# Reshaping a minibinder against a metal-sulfur cluster assembly factor

Our target is a bacterial metal-sulfur cluster assembly factor. The site we are looking at is made of several loops and their neighboring helices, with a mixture of acidic and nonpolar side chains.

Here is the target: MPAESGAPPDAVWDALQRVTDPELPVSIVDLGMVYAVAVYEGGRVAIDLTFTSIGCPGMEMILEDVRAAIEAVPGVTDVAIEIVWSPPWTKARLTTRGRRLLQASGLSL

And here is our starting minibinder, 71 residues long: LNREVREFYKDYKKNPEKYFKFFRENYGLYKEYRRVRKEGRDKKLAAKLRRELSEYIKKYKLFHYAMILLN

Co-folded model of the target and the binder:
């Protein structure tokens, strides 16, 4: 656990937790959209994201928000985001909190 | 909500391009609304844009709820 490494992984995950869908009251982390986070020496961060469908109208806005959130983490020098479609997203990926927040919005899961 | 979501999905499946066109055509205005809302300095403009975008916001939510329920 080097103190001299770039960005700590927990700080990257915390930043991602603050990124929400543009209109749903749920973090992309709690929606299960973050498949992988890799933090490399020198502060390079690689993120695998998925979306609930290929036709998601919020895709560009979420990508912009993710890049901005990760770039703001101290120690981050470069952000690479890959959109991945395998395995396909399903509602089984919702965290307990994500499910509860969607249910509080009136969705019966 | 689930009934409204399933009704939306049924309509969406008849002509998905109608919805993609609608989202595409209103995307610029929606981005402006988000910028104004985030800055918080012009509440009258934010309210005006929200009213103009009411159908966009509604369909956006229904689309995502549908993908969540059905996957």
């Amino acid at each position: 656990m080097p103190a001299e490494s770039g960005a700590p992984p927990d700080a990257v995950w915390d930043a991602l937790q603050r990124v929400t869908d543009p209109e749903l009251p749920v973090s992309i982390v709690d929606l299960g959209m973050v498949y992988a986070v890799a933090v490399y020496e020198g502060g390079r961060v690689a993120i695998d994201l998925t979306f609930t469908s290929i036709g998601c109208p919020g895709m560009e806005m979420i990508l912009e928000d993710v890049r901005a959130a990760i770039e703001a983490v101290p120690g981050v020098t470069d952000v690479a985001i890959e959109i991945v479609w395998s395995p396909p997203w399903t509602k089984a990926r919702l965290t307990t909190r994500g499910r509860r927040l969607l249910q509080a919005s009136g969705l019966s899961l | 909500l689930n009934r409204e979501v399933r009704e939306f999905y049924k309509d969406y499946k008849k002509n998905p391009e109608k919805y993609f066109k609608f989202f595409r055509e209103n995307y610029g205005l929606y981005k402006e609304y988000r910028r104004v809302r985030k800055e918080g300095r012009d509440k009258k403009l934010a309210a005006k844009l929200r009213r103009e975008l009411s159908e966009y916001i509604k369909k956006y939510k229904l689309f995502h709820y549908a993908m969540i329920l059905l996957n």

Every structure and outcome here is computed, with no experiment to confirm it. We compare each design with the best so far, which I call the template, and substitutions carry forward only when they improve on it.

## Design 1: Y60L+M67Y

We begin on binder helix 3. Y60 hydrogen-bonds to target D21 and nestles against P22, E23, P57 and G58, while binder M67 touches target T52 and S53.

The binder bearing Y60L+M67Y is predicted to underperform the template. The leucine touches only target E23, and the new tyrosine adds target W89. Losing the well-connected ring at position 60 is a likely cost, though we cannot separate the substitutions.

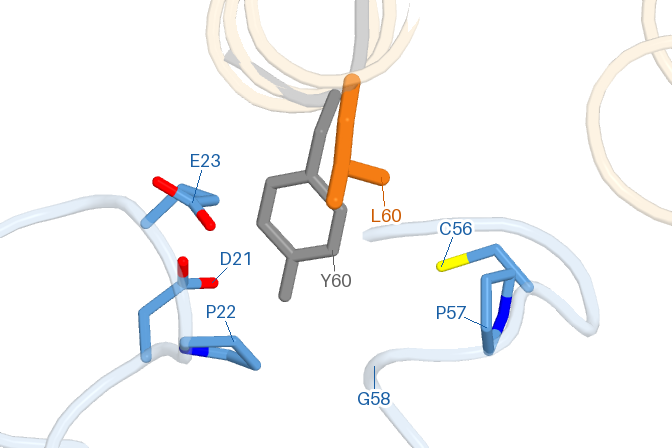
Y60L is shown with the old side chain in gray, the new one in orange, and target residues, including D21, E23 and P57, in blue. Here and below, any dashes link polar atoms that lie close in one sampled model; the text counts only contacts that most of the models share.

## Design 2: I57R+K61R

On the same helix, I57 and K61 both lean on target E23.

The modelled interface after I57R+K61R is plausibly as stable as before. Both arginines form salt bridges with E23, and R61 also reaches target L24. But binder R37 loses its own bridge to E23, so we may simply be exchanging partners.

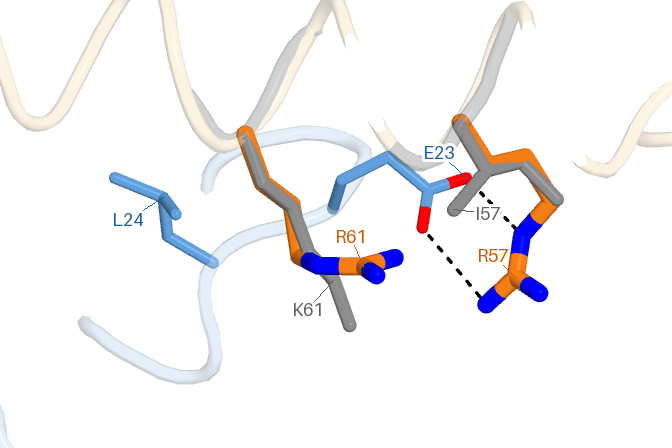
I57R+K61R appears beside target E23 and L24.

## Design 3: I57M+Y60H

Now we change binder I57, beside target E23, together with Y60, the ring between target D21 and P57.

The predicted consequence is greatly weakened binding. The binder cannot be placed reliably, so we have no new contacts to read. Perhaps histidine is too short to do the tyrosine's job, but the methionine could also contribute.

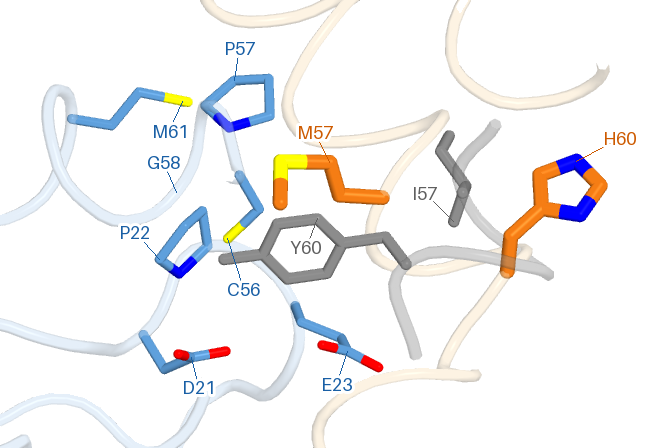
I57M+Y60H is drawn with target residues including D21, E23 and P57.

## Design 4: Y27L

Let's move to binder helix 2, where Y27 hydrogen-bonds to target E60 and lies against E60 and M61.

Relative to the template, Y27L seems to favor complex formation in the prediction, so we carry it forward. Leucine gives up E60 and keeps M61. Nearby, binder Y30 gains a hydrogen bond to the backbone of target P22, and binder K31 now touches M61. My reading is that a smaller nonpolar side chain suits the methionine and lets its neighbors settle.

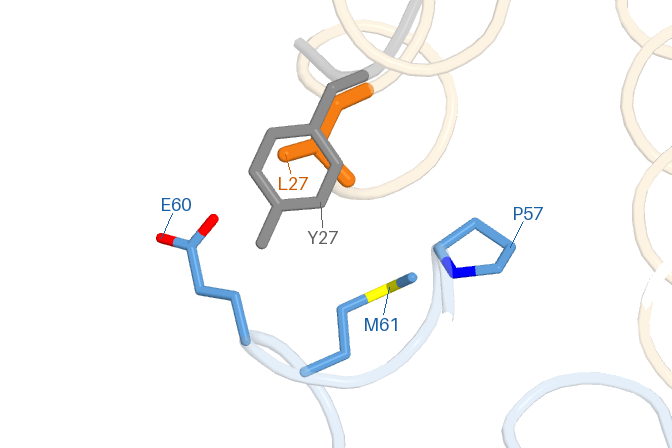
Y27L is shown near target P57, E60 and M61.

## Design 5: L1F+R37K

At the binder's N terminus, L1 rests on target G106 and L107. On helix 2, R37 forms a salt bridge with target E23.

Against the target, this variant is expected to perform worse than the template. Phenylalanine keeps the same partners, while lysine makes no lasting contact. The lost bridge may matter, since lysine has arginine's charge but less reach, although the bulkier ring could share the blame.

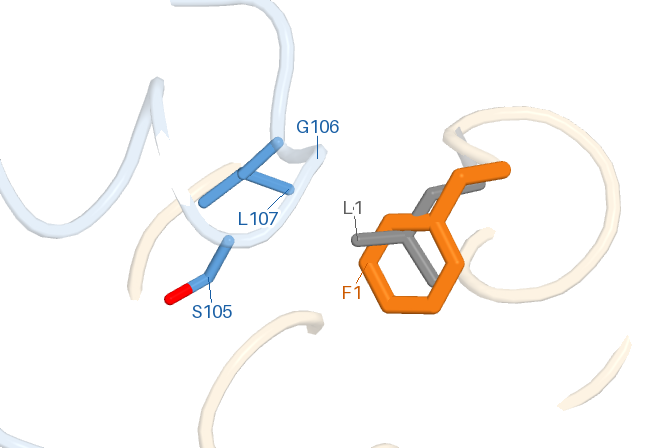
L1F appears with target S105, G106 and L107.

## Design 6: I57R

Here the only change is to helix 3 residue I57, which touches target E23.

If I57R is introduced, the computed verdict for binding is no change. R57 bridges to E23 as binder R37 lets go, which suggests that one charge pair just replaces another.

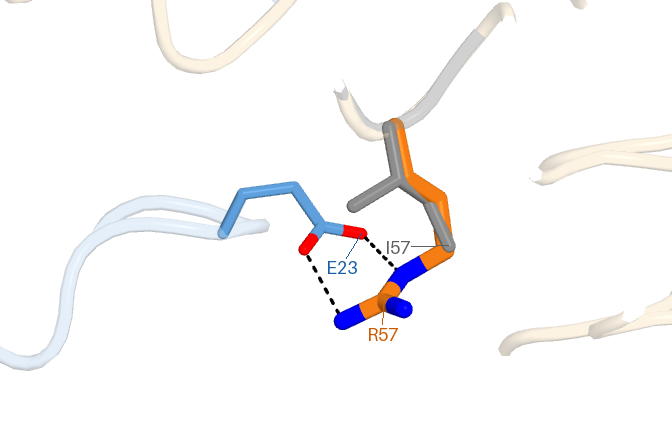
I57R is drawn next to target E23.

## Design 7: I57R+K61R

We revisit binder I57 and K61, both against target E23, now with L27 in the template.

The binder bearing this pair is predicted to perform like the template. Again both arginines bridge to E23, R61 touches target L24, and binder R37 loses its bridge. Crowding more arginines around this glutamate apparently buys nothing.

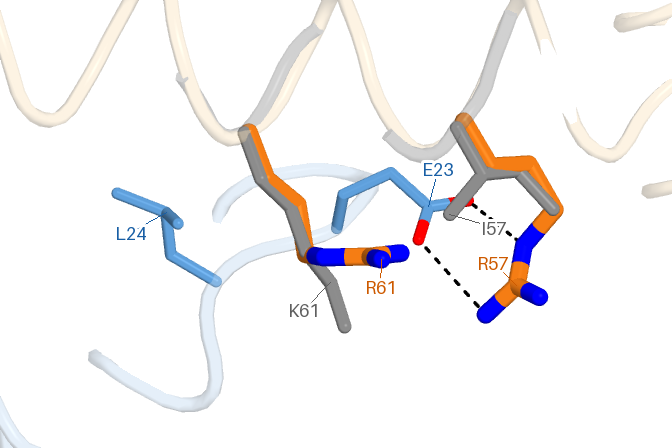
I57R+K61R is shown with target E23 and L24.

## Design 8: I57Y+M67F

Next, aromatic rings replace two helix 3 residues: I57, at target E23, and M67, at target T52 and S53.

The modelled interface is plausibly far less stable. Y57 still touches E23, but F67 keeps only S53. Binder Y30 loses its hold on E23 and its hydrogen bond to target P22, although binder Y65 gains one to target S105. Either rigid ring might be shifting the binder enough to disturb Y30.

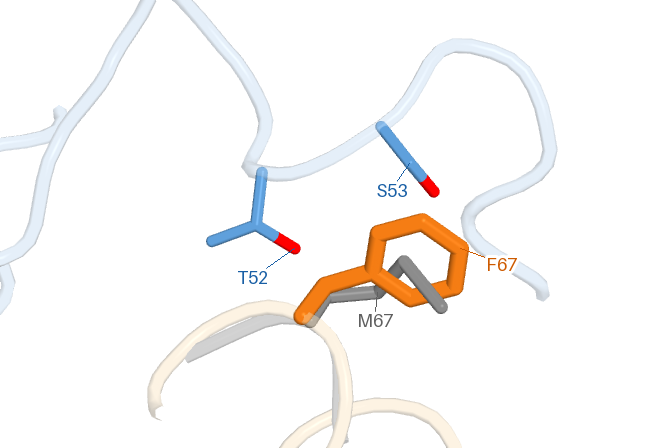
M67F appears beside target T52 and S53.

## Design 9: R34W+F63L

On helix 2, R34 touches target P22 and pairs with D65. On helix 3, F63 covers target G55 and P57.

In the prediction, R34W+F63L seems to leave complex formation unaffected. Tryptophan spreads over target M61, E64 and D65, while leucine only grazes G55 and P57. Binder R35 and K38 pick up salt bridges to E64 and D65, respectively, which may offset the losses.

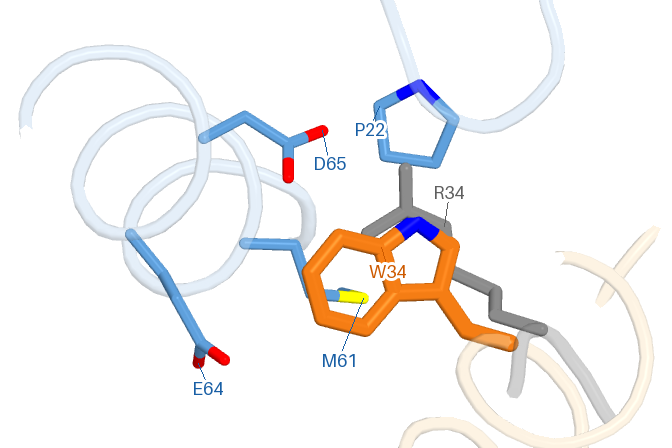
R34W is drawn among target P22, M61, E64 and D65.

## Design 10: F63Y

What happens if we add a hydroxyl to binder F63, the ring over target G55 and P57?

The F63Y variant is expected to perform on par with the template. It keeps those contacts and adds hydrogen bonds to target S53 and the G55 backbone. Polar groups must give up water to pair, so these bonds may only repay that cost.

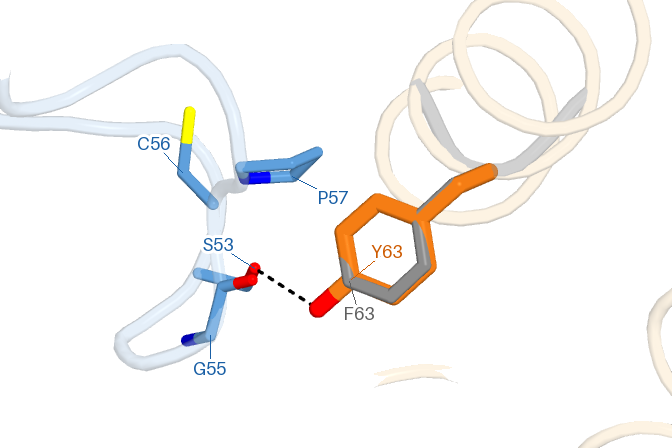
F63Y is shown with target S53, G55, C56 and P57.

## Design 11: F20Q+K38R

These substitutions lie far apart on helix 2. F20 rests on target G55, and K38 has no regular partner on the target.

If we introduce both, the computed verdict for binding is improvement, and they join L27 in the template. Glutamine stays against G55 and hydrogen-bonds to its backbone, while arginine forms a salt bridge with target D65. Glycine leaves its backbone accessible to an amide, and arginine reaches farther than lysine, so either or both could explain the gain.

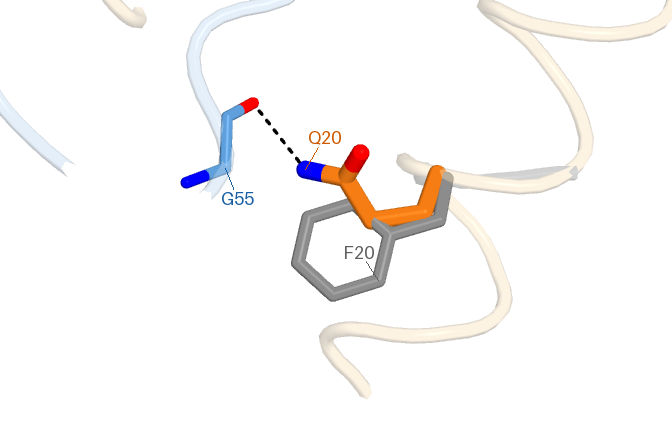
F20Q appears next to target G55.

## Design 12: Y30N+Y65N

Y30, on helix 2, hydrogen-bonds to target E23 and the P22 backbone and touches M61. Y65, on helix 3, lies against target L24 and L107.

The binder bearing both asparagines is predicted to fall far below the template. N30 retains only M61, N65 retains only L107, and binder R37 loses its bridge to E23. Asparagine is polar but probably too short to reach the target loop that both tyrosines touch.

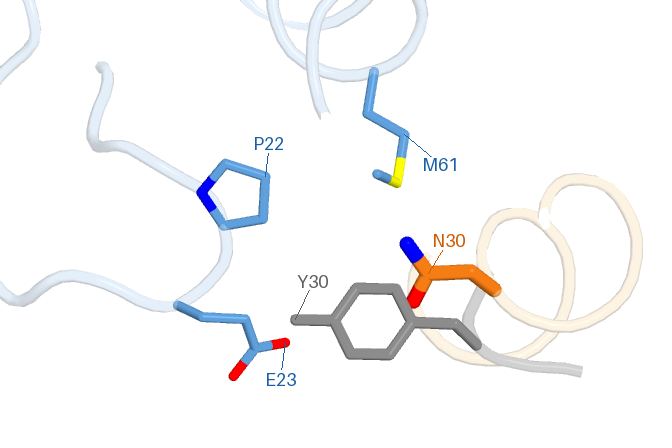
Y30N is drawn with target P22, E23 and M61.

## Design 13: R34L+L69W

Binder R34 now touches target P22 and M61 and bridges to D65. Near the end of helix 3, L69 touches target L107 and makes a backbone hydrogen bond to target K91.

The modelled interface after R34L+L69W is plausibly less stable. L34 keeps the packing without the salt bridge, and W69 keeps the backbone bond without touching L107. Either loss could matter, as could the loosening of binder Y30 and Y60 from target P22.

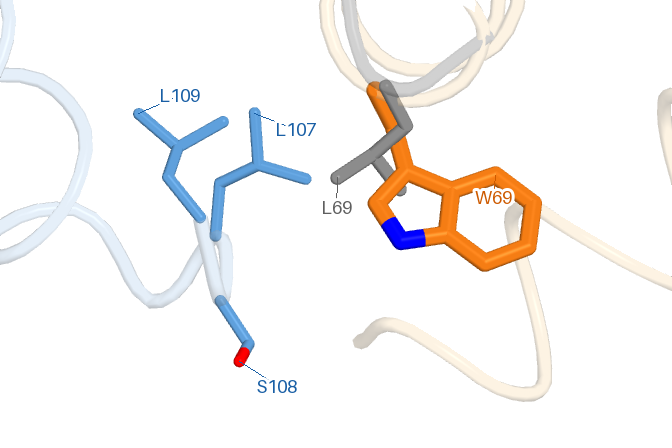
L69W is shown near target L107, S108 and L109.

## Design 14: R34H+R38N

This time we replace both helix 2 arginines that pair with target D65.

The predicted consequence is much weaker binding. H34 still touches target P22 and M61, but N38 finds no lasting partner, and the bridges to D65 disappear, along with the one from binder R37 to target E23. Stripping positive charge from opposite this acidic surface is the likely problem.

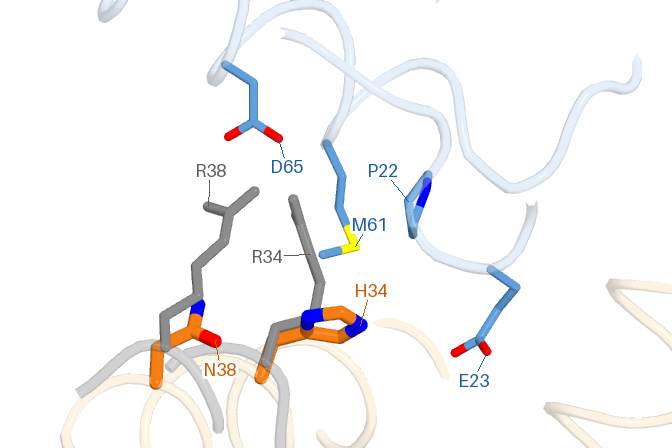
R34H+R38N appears with target P22, E23, M61 and D65.

## Design 15: Y56I+M67Q

Back on helix 3, Y56 just brushes target P57 and M61, while M67 sits on target T52 and S53.

Relative to the template, the pair seems to strongly disfavor complex formation in the prediction. No dependable binding arrangement emerges, so contacts cannot tell us why. The tyrosine might support the binder's own fold, or glutamine might be too polar for the methionine's place.

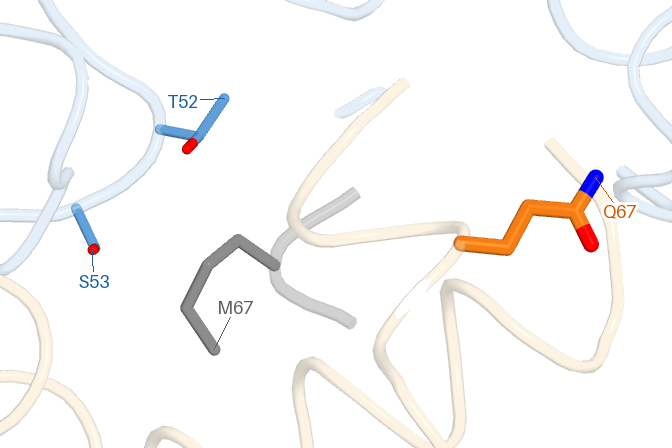
M67Q is drawn beside target T52 and S53, with the variant superimposed on the template's pose.

## Design 16: F23W

On helix 2, F23 presses its ring against target P57.

Against the target, the F23W variant is expected to perform worse than the template. Tryptophan touches the same proline, so the contacts do not explain this result. The larger ring may simply fit less comfortably.

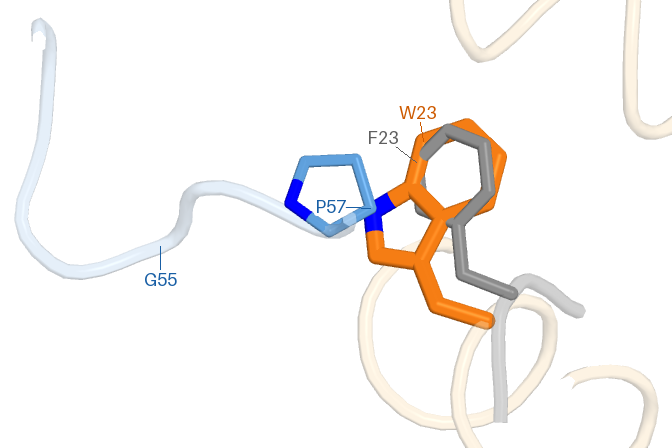
F23W is shown with target G55 and P57.

## Design 17: R34A+Y60E

Here we change binder R34, the partner of target D65, and Y60, which hydrogen-bonds to target D21 amid the surrounding loops.

With both introduced, the computed verdict for binding is severe impairment. Alanine loses the bridge and scarcely reaches target P22 and M61. The new glutamate keeps target P57 but brings a negative charge close to D21. Repulsion plausibly compounds the lost packing and salt bridge.

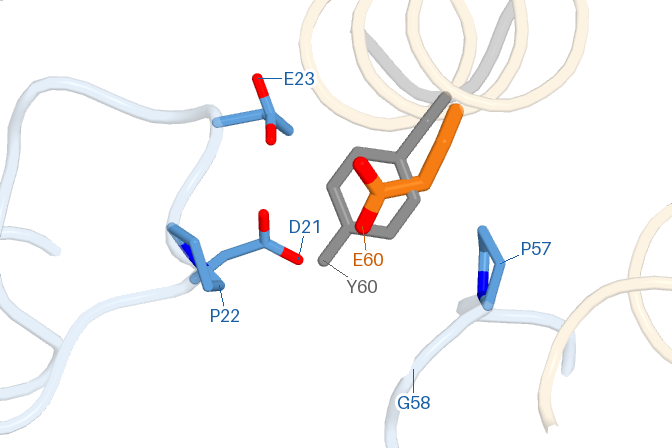
Y60E appears among target D21, P22, E23, P57 and G58.

## Design 18: I57R+H64M

On helix 3, I57 touches target E23, while H64 hydrogen-bonds to target D21 and rests against L24 and C56.

The binder bearing I57R+H64M is predicted to outperform the template, and we keep both substitutions. R57 takes over the E23 bridge from binder R37. Methionine gives up the hydrogen bond but keeps L24 and C56, and binder K61 gains contact with L24. Because I57R alone is neutral on an earlier template, I suspect that flexible, nonpolar methionine suits this patch, although H64M is never tested alone.

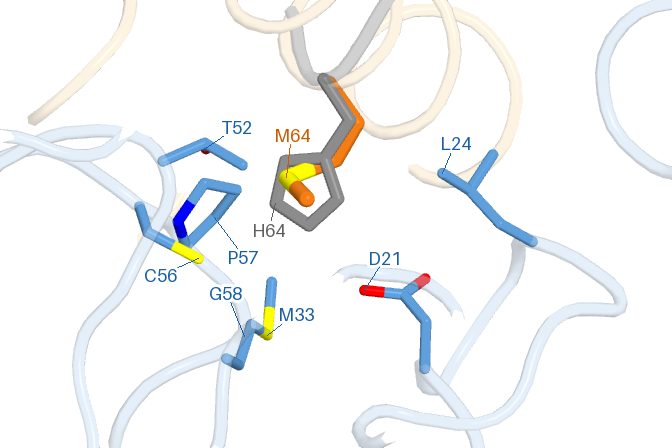
H64M is drawn with target residues including D21, L24, M33 and C56.

## What this target wants from a binder

Our best design overall is design 18, carrying F20Q+Y27L+K38R+I57R+H64M. It is predicted to bind far better than the start, and its interface is modelled with confidence.

Here is its sequence: LNREVREFYKDYKKNPEKYQKFFRENLGLYKEYRRVRREGRDKKLAAKLRRELSEYRKKYKLFMYAMILLN

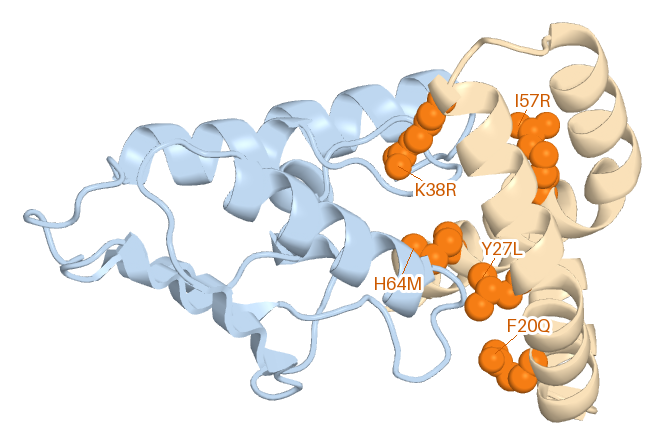
The whole final complex has the target in pale blue and the binder in pale orange, with side chains that differ from the start as orange spheres.

So what do the predictions favor? At the center, they favor binder tyrosines at 30 and 60, combining ring packing with hydrogen bonds to the target's D21 to E23 loop. Around them, the best design sets nonpolar side chains against nonpolar surface: F23 on target P57, L27 on target M61, M64 on target L24 and C56, and the Y65 ring on target L24 and L107. Binder Q20 offers an amide to the backbone of target G55.

They also favor long, positive side chains opposite the target's acids, with binder R34 and R38 at target D65 and an arginine at target E23. Extra arginines around E23, or extra hydrogen bonds from binder position 63, bring no predicted gain.

The predictions argue against shortening the central tyrosines, placing an acid beside target D21, removing the partners of target D65, or enlarging binder F23. Every design replacing binder M67 also fares worse. Apart from F23W, these warnings come from paired substitutions, so they tell us more firmly about the combinations than about any one residue.